Q: The target is ArsC from Nitrospirales, an enzyme that reduces arsenate to arsenite, and the binder is a 63-residue minibinder.

Target sequence: MSTPAKKSVFFLCTGNSCRSQMAEGFLRHLARDRYEVSSAGTHPMGLHSRAVETMQDINIDISDQRSQSIDEFEGVSFDYVVTVCDRAKESCPTTPVGGTRTHWSIDDPTSVIGSGDQRQAEFERVRDIIGERVKQFIQKDSNKT

Starting binder: QTIQELEDNLNELKIKLKVIRAEVKKVRNDGKMHRFYKLVRSRMLSIMDDLREIIARKKRAAQ

In silico complex, binder last:
């Protein structure tokens, strides 16, 4: 008996450095058997080293994930497209990528000016928010027949 | 992430930052796009600062 095909999920933000990378890492870690997960940005800025270390603190290794341009996904459709941005503080990216669309309003942790400790605390706060959003996404999607 | 991978990422960001700085100047009279590219520039600078700190830490640990 074949298993059902995995659902595809695409996370999008501007830089594809922090928020969308953390979301990709969480969803893959928690539900690898159910989802194929990708992420991209309109202006990729590289996988953020503090994001890698912050996710490693909770034993999720994202060090092999890529920061990549949305242009690499031209003509691709996903089951879910999730934009991650703070609409109050930034213009949220748009994409021609097809799929059921939703939006997660989440602060950009790179916007904090301060000591290394203050920046680390903000990355940890944002990580935990994204983790909770991913868990809620999995639960809500699982409740669909 | 190795020190070399982190230094390569920093160098790639330096190149991208030049392009973004040019975009900021190009769109200076388009208020919405000017604010957008200034935000992109600020994020790149923040990421570069963190890369420099992490590279320095790793180099000290390797001594």
């Amino acid at each position: 008996m074949s298993t059902p095909a995995k659902k595809s999920v695409f996370f999008l933000c501007t830089g594809n450095s922090c928020r969308s990378q953390m979301a990709e890492g969480f969803l893959r870690h928690l539900a690898r058997d159910r989802y194929e997960v990708s992420s991209a940005g309109t202006h990729p800025m590289g996988l953020h080293s503090r994001a890698v270390e912050t996710m490693q603190d909770i034993n999720i290794d994202i060090s092999d994930q890529r920061s990549q341009s949305i242009d690499e996904f031209e003509g691709v459709s996903f089951d879910y497209v999730v934009t991650v941005c703070d609409r109050a503080k930034e213009s949220c990216p748009t994409t021609p990528v097809g799929g059921t669309r939703t939006h997660w309003s989440i602060d950009d942790p790179t916007s904090v000016i301060g000591s290394g400790d203050q920046r680390q605390a903000e990355f940890e706060r944002v990580r935990d928010i994204i983790g909770e959003r991913v868990k809620q996404f999995i639960q809500k999607d699982s409740n669909k027949t | 992430q190795t020190i070399q991978e982190l230094e390569d990422n920093l160098n790639e960001l330096k190149i991208k930052l030049k392009v973004i700085r040019a975009e900021v100047k190009k769109v200076r009279n388009d208020g919405k796009m000017h604010r957008f590219y200034k935000l992109v520039r600020s994020r790149m600078l923040s990421i570069m600062d963190d890369l420099r700190e992490i590279i320095a830490r790793k180099k000290r640990a390797a001594q």

What does the site look like?

A: On the target, a loop carrying His43, Met45 and His48 leads into a helix with Ser49, Arg50 and Glu53. Its Arg19, Glu90, Asp108, Thr110 and Arg119 also line the site, which the binder covers mainly with its second helix. All structures and outcomes here are computed predictions of the interface, not measurements.

Q: What does Ile47Leu do in the binder's second helix?

A: Predicted affinity stays about the same. Both isomers rest against the target's Met45 and His48, so the branching seems to matter little. Isoleucine stays.

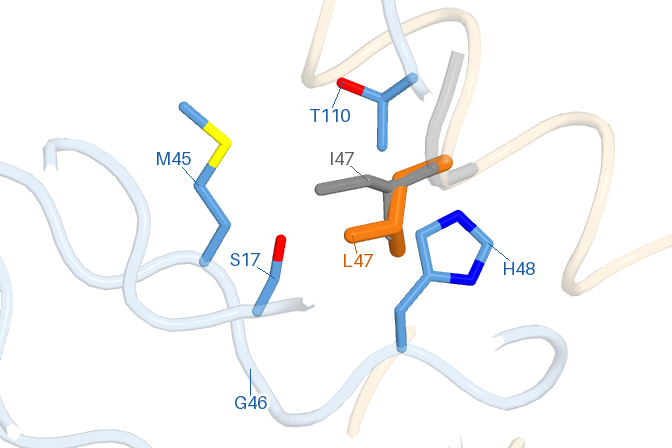
Ile47Leu near the target's Met45 and His48, with the old side chain gray, the new one orange and target residues blue. These views use one predicted model apiece and draw its polar contacts as dashes; the text counts only contacts that most of the models share.

Q: And Gln1Tyr, at the binder's N-terminus?

A: Predicted affinity falls. Glutamine hydrogen-bonds to the target's Ser49 and touches its Val52, whereas tyrosine only leans on Ser49. Some contacts form elsewhere, but the binder's Glu53 and Arg57 each lose a salt bridge.

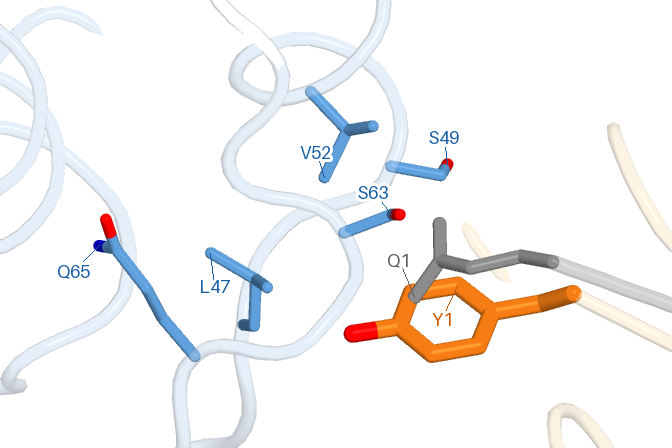
Gln1Tyr beside the target's Ser49 and Val52.

Q: How does Ile47Trp fare?

A: It lowers predicted affinity. The ring reaches more of the target, spanning Met45 through His48, but the binder's Leu13, Lys16 and Leu39 lose their holds on the target's Met45, Pro44 and Glu90. The bulk probably pushes the neighboring surfaces apart.

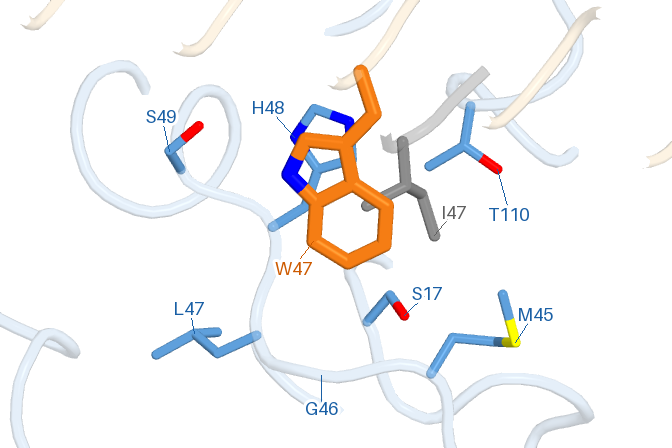
Ile47Trp with the target's Met45, Gly46, Leu47 and His48.

Q: What about Ser42Asp, in the second helix?

A: Predicted affinity rises, and this variant becomes the best design so far. Neither side chain makes steady contact with the target. The binder's Val40 now meets the target's His43 and its Ile47 meets Thr110, while its Glu53 loses a salt bridge to the target's Arg50. Any benefit looks indirect, and the contacts leave the cause unclear.

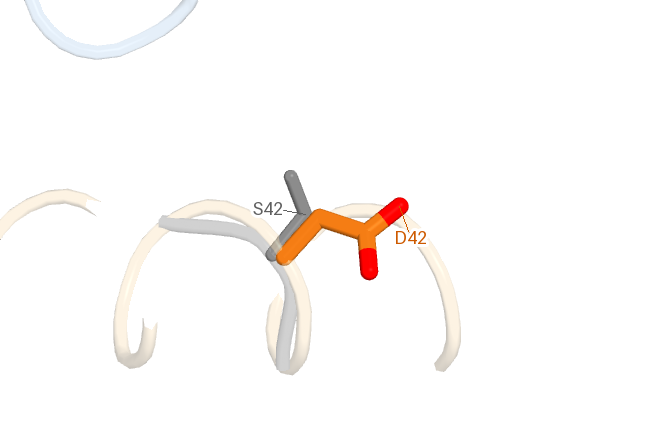
Ser42Asp, with no target residue close enough to draw.

Q: With Asp42 in place, what does Asn9Arg do in the first helix?

A: Predicted affinity falls sharply. Asparagine only grazes the target's Leu47, and arginine hydrogen-bonds to that residue's backbone. However, the binder's Ile47 and Ile54 come away from the target's Thr110 and Ser49, suggesting that the long side chain disturbs the fit.

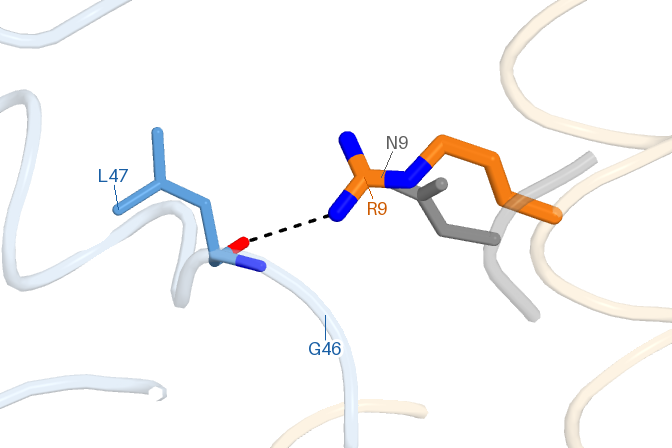
Asn9Arg beside the target's Gly46 and Leu47.

Q: And Ile47Gln?

A: There is no real change in predicted affinity, so isoleucine remains. Glutamine still lies against the target's Met45 and His48, and adds hydrogen bonds to its Ser17 and the backbone of Met45 and Gly46. Those gains may be offset as the binder's Val40 loses its packing and Asp50 its hydrogen bond to the target's His48.

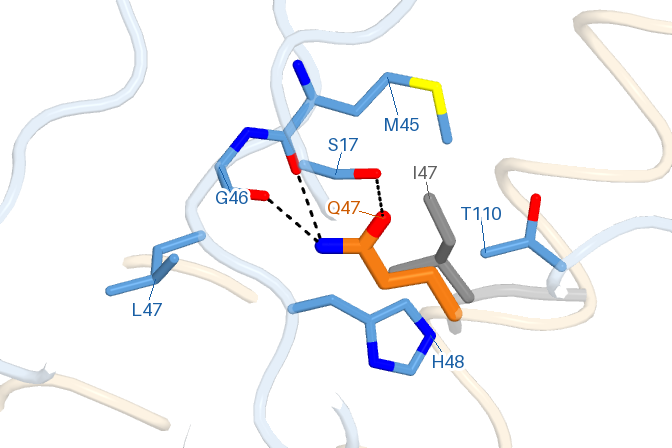
Ile47Gln among the target's Ser17, Met45, Gly46 and His48.

Q: What happens with Arg43Gln, in the second helix?

A: Predicted affinity rises substantially, making this the best design so far. Arginine forms salt bridges with the target's Glu90 and Asp108, but also sits near its positive Arg19. Neutral glutamine keeps the packing on Met45 and hydrogen-bonds to Glu90. Relief from that repulsion plausibly outweighs the lost bridges. The binder's Ser46 and Ile54 also gain packing on the target's Thr110 and Arg50.

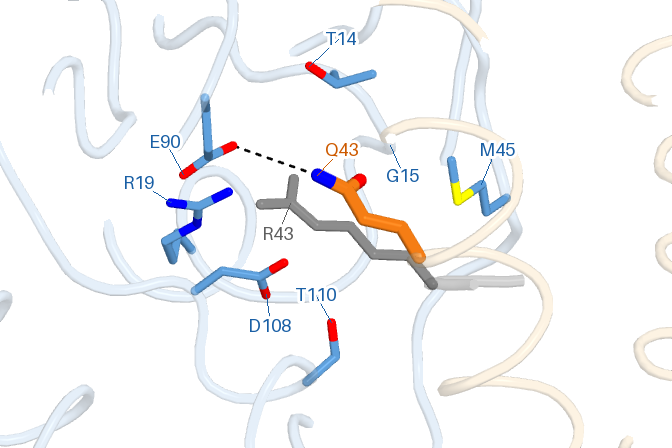
Arg43Gln among the target's Arg19, Met45, Glu90 and Asp108.

Q: Building on Ser42Asp/Arg43Gln, how does Ile54Asp do, further along that helix?

A: Predicted affinity drops. Isoleucine covers the target's Ser49 and Arg50. Aspartate hydrogen-bonds to Ser49, but gives up that packing and brings a negative charge near the target's Glu53. The binder's Asp50 also loses its salt bridge to Arg50.

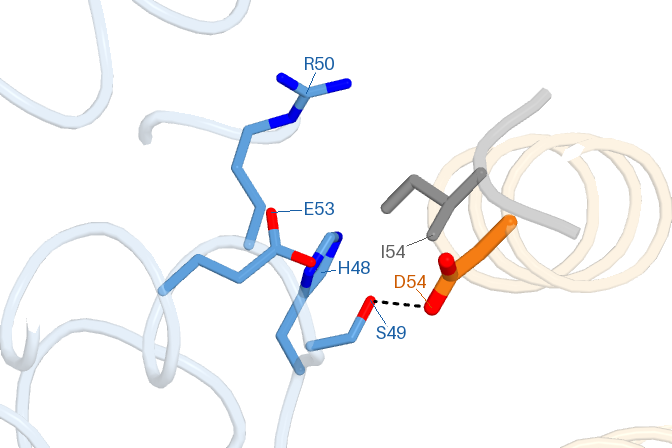
Ile54Asp near the target's Ser49, Arg50 and Glu53.

Q: And Ile54Tyr?

A: The fall in predicted affinity is large. Tyrosine touches the target's Ser49 and hydrogen-bonds to its Glu53, but leaves Arg50. As with aspartate, the binder's Gln1 loses its hydrogen bond to Ser49. This spot seems to suit a compact, nonpolar side chain.

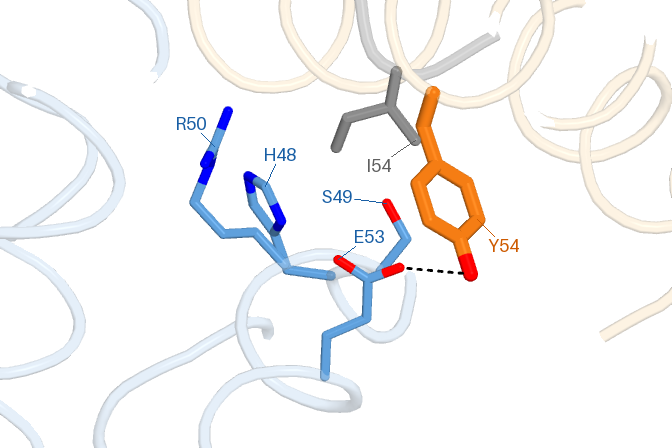
Ile54Tyr near the target's Ser49, Arg50 and Glu53.

Q: What does Leu6Ile do in the first helix?

A: It raises predicted affinity and is carried forward in the best design so far. Both residues sit against the target's Ser49. Isoleucine's shape may fit more snugly, but the contacts do not explain the gain.

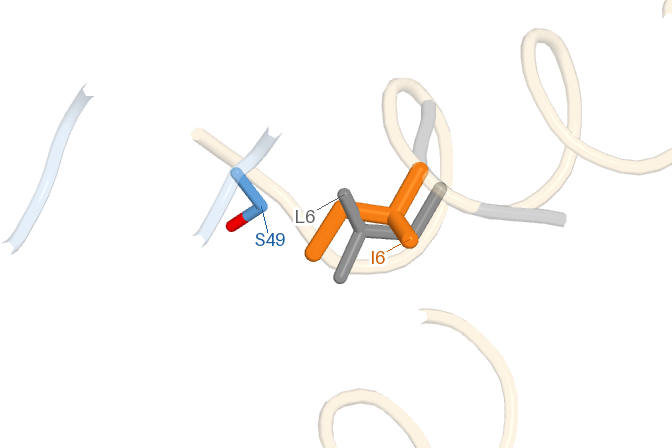
Leu6Ile beside the target's Ser49.

Q: How about Leu39Phe, in the second helix?

A: Predicted affinity holds steady. Phenylalanine keeps leucine's contact with the target's Glu90 and also reaches its Thr14. There is apparently room for a ring but little reward, and leucine stays.

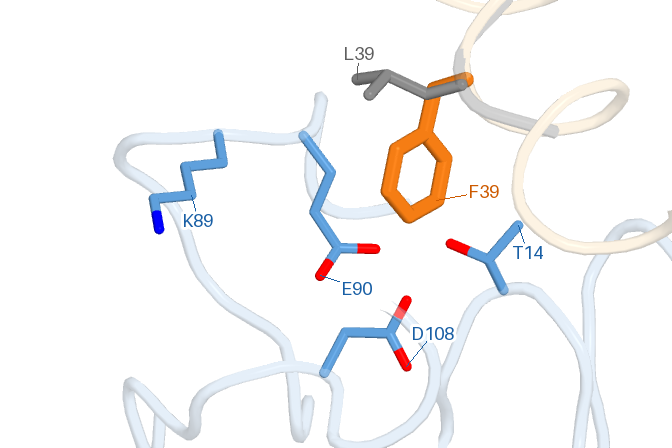
Leu39Phe near the target's Thr14 and Glu90.

Q: What comes of Asn9His?

A: Predicted affinity is essentially unchanged, so the edit is not kept. Where asparagine brushes the target's loop, histidine hydrogen-bonds to the Met45 backbone and rests on Gly46. The binder's Gln1 meanwhile loses a hydrogen bond to the backbone of the target's Leu47, perhaps evening out the trade.

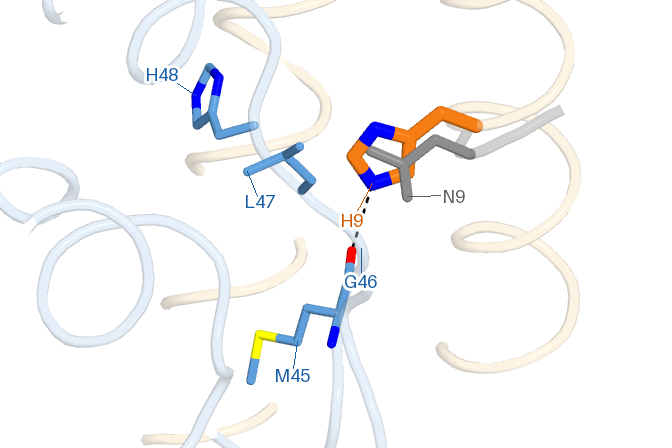
Asn9His beside the target's Met45, Gly46 and Leu47.

Q: And Ser46Gln, in the second helix?

A: It leaves predicted affinity about level, and serine stays. Serine touches the target's Thr110 and hydrogen-bonds to its backbone, while glutamine only skims that area. The bond appears dispensable.

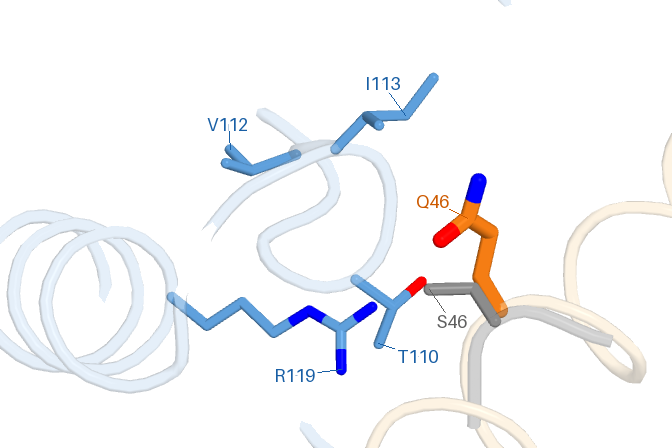
Ser46Gln near the target's Thr110, Val112, Ile113 and Arg119.

Q: What about Arg57Tyr, toward the end of that helix?

A: Predicted affinity falls steeply. Arginine forms a salt bridge with the target's Glu53, whereas tyrosine finds no lasting contact and the binder adopts a different pose. The charge pair may help hold the helix in position.

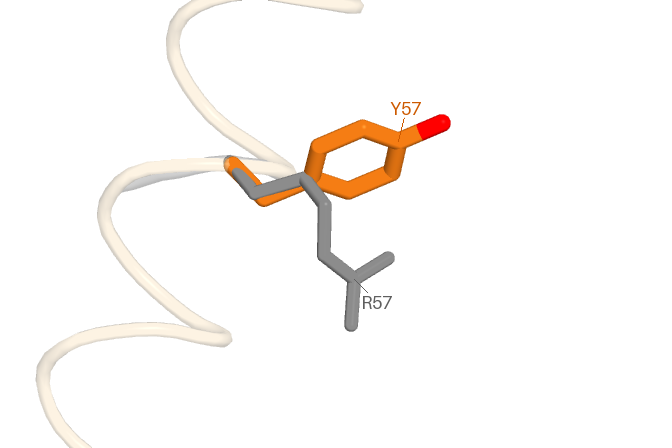
Arg57Tyr, with the old binder laid onto the new pose and no target residue close enough to draw.

Q: What does Glu53Gln do on the binder?

A: Predicted affinity barely moves, and glutamate is retained. In the best design so far it only lightly touches the target's Arg50, Gly116 and Arg119. Glutamine is similarly peripheral, so the charge probably contributes little.

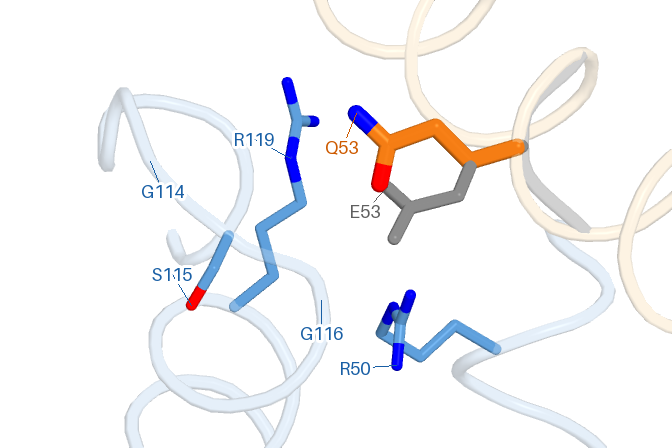
Glu53Gln near the target's Arg50, Gly116 and Arg119.

Q: And Asp50Glu, in the same helix?

A: Predicted affinity goes down. Aspartate hydrogen-bonds to the target's His48 and forms salt bridges with both its Arg50 and Arg119. Glutamate keeps the first two interactions but loses the bridge to Arg119, and the binder's Ser46 no longer packs against Thr110. The extra carbon seems to misplace the charge.

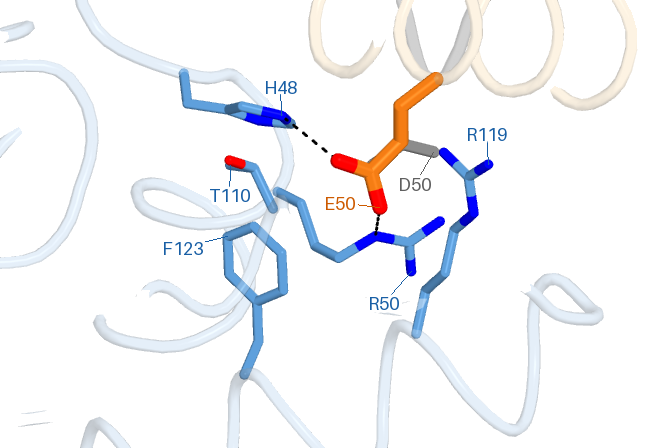
Asp50Glu among the target's His48, Arg50 and Arg119.

Q: Which design is best overall?

A: It is Leu6Ile/Ser42Asp/Arg43Gln, with a confidently modelled interface and predicted affinity far above the starting design's.

Final binder: QTIQEIEDNLNELKIKLKVIRAEVKKVRNDGKMHRFYKLVRDQMLSIMDDLREIIARKKRAAQ

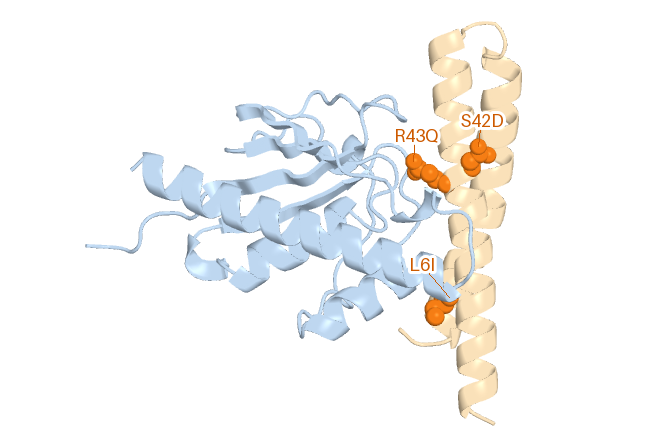
The final complex, with the target pale blue, the binder pale orange and side chains that differ from the start as orange spheres.

Q: What does this target want from a binder?

A: The predictions favor a nonpolar cradle for the target's Met45, supplied by the binder's Leu13, Val40, Met44 and Ile47. Beside it, they favor neutral, polar glutamine at binder position 43. The binder's short Asp50 pairs with two target arginines, and its Arg57 with the target's Glu53. Around the target's Ser49 and Arg50, the preference is for glutamine at binder position 1 and isoleucine at 6 and 54. Aspartate at 42 helps without steady contact, while 39, 46 and 53 tolerate the replacements tried.

The predictions disfavor positive charge near the target's Arg19 and negative charge near its Glu53. On the binder, they weigh against large rings at 1, 47, 54 and 57, arginine at 9 and a longer acid at 50. A new hydrogen bond counts for little when neighboring contacts are lost with it.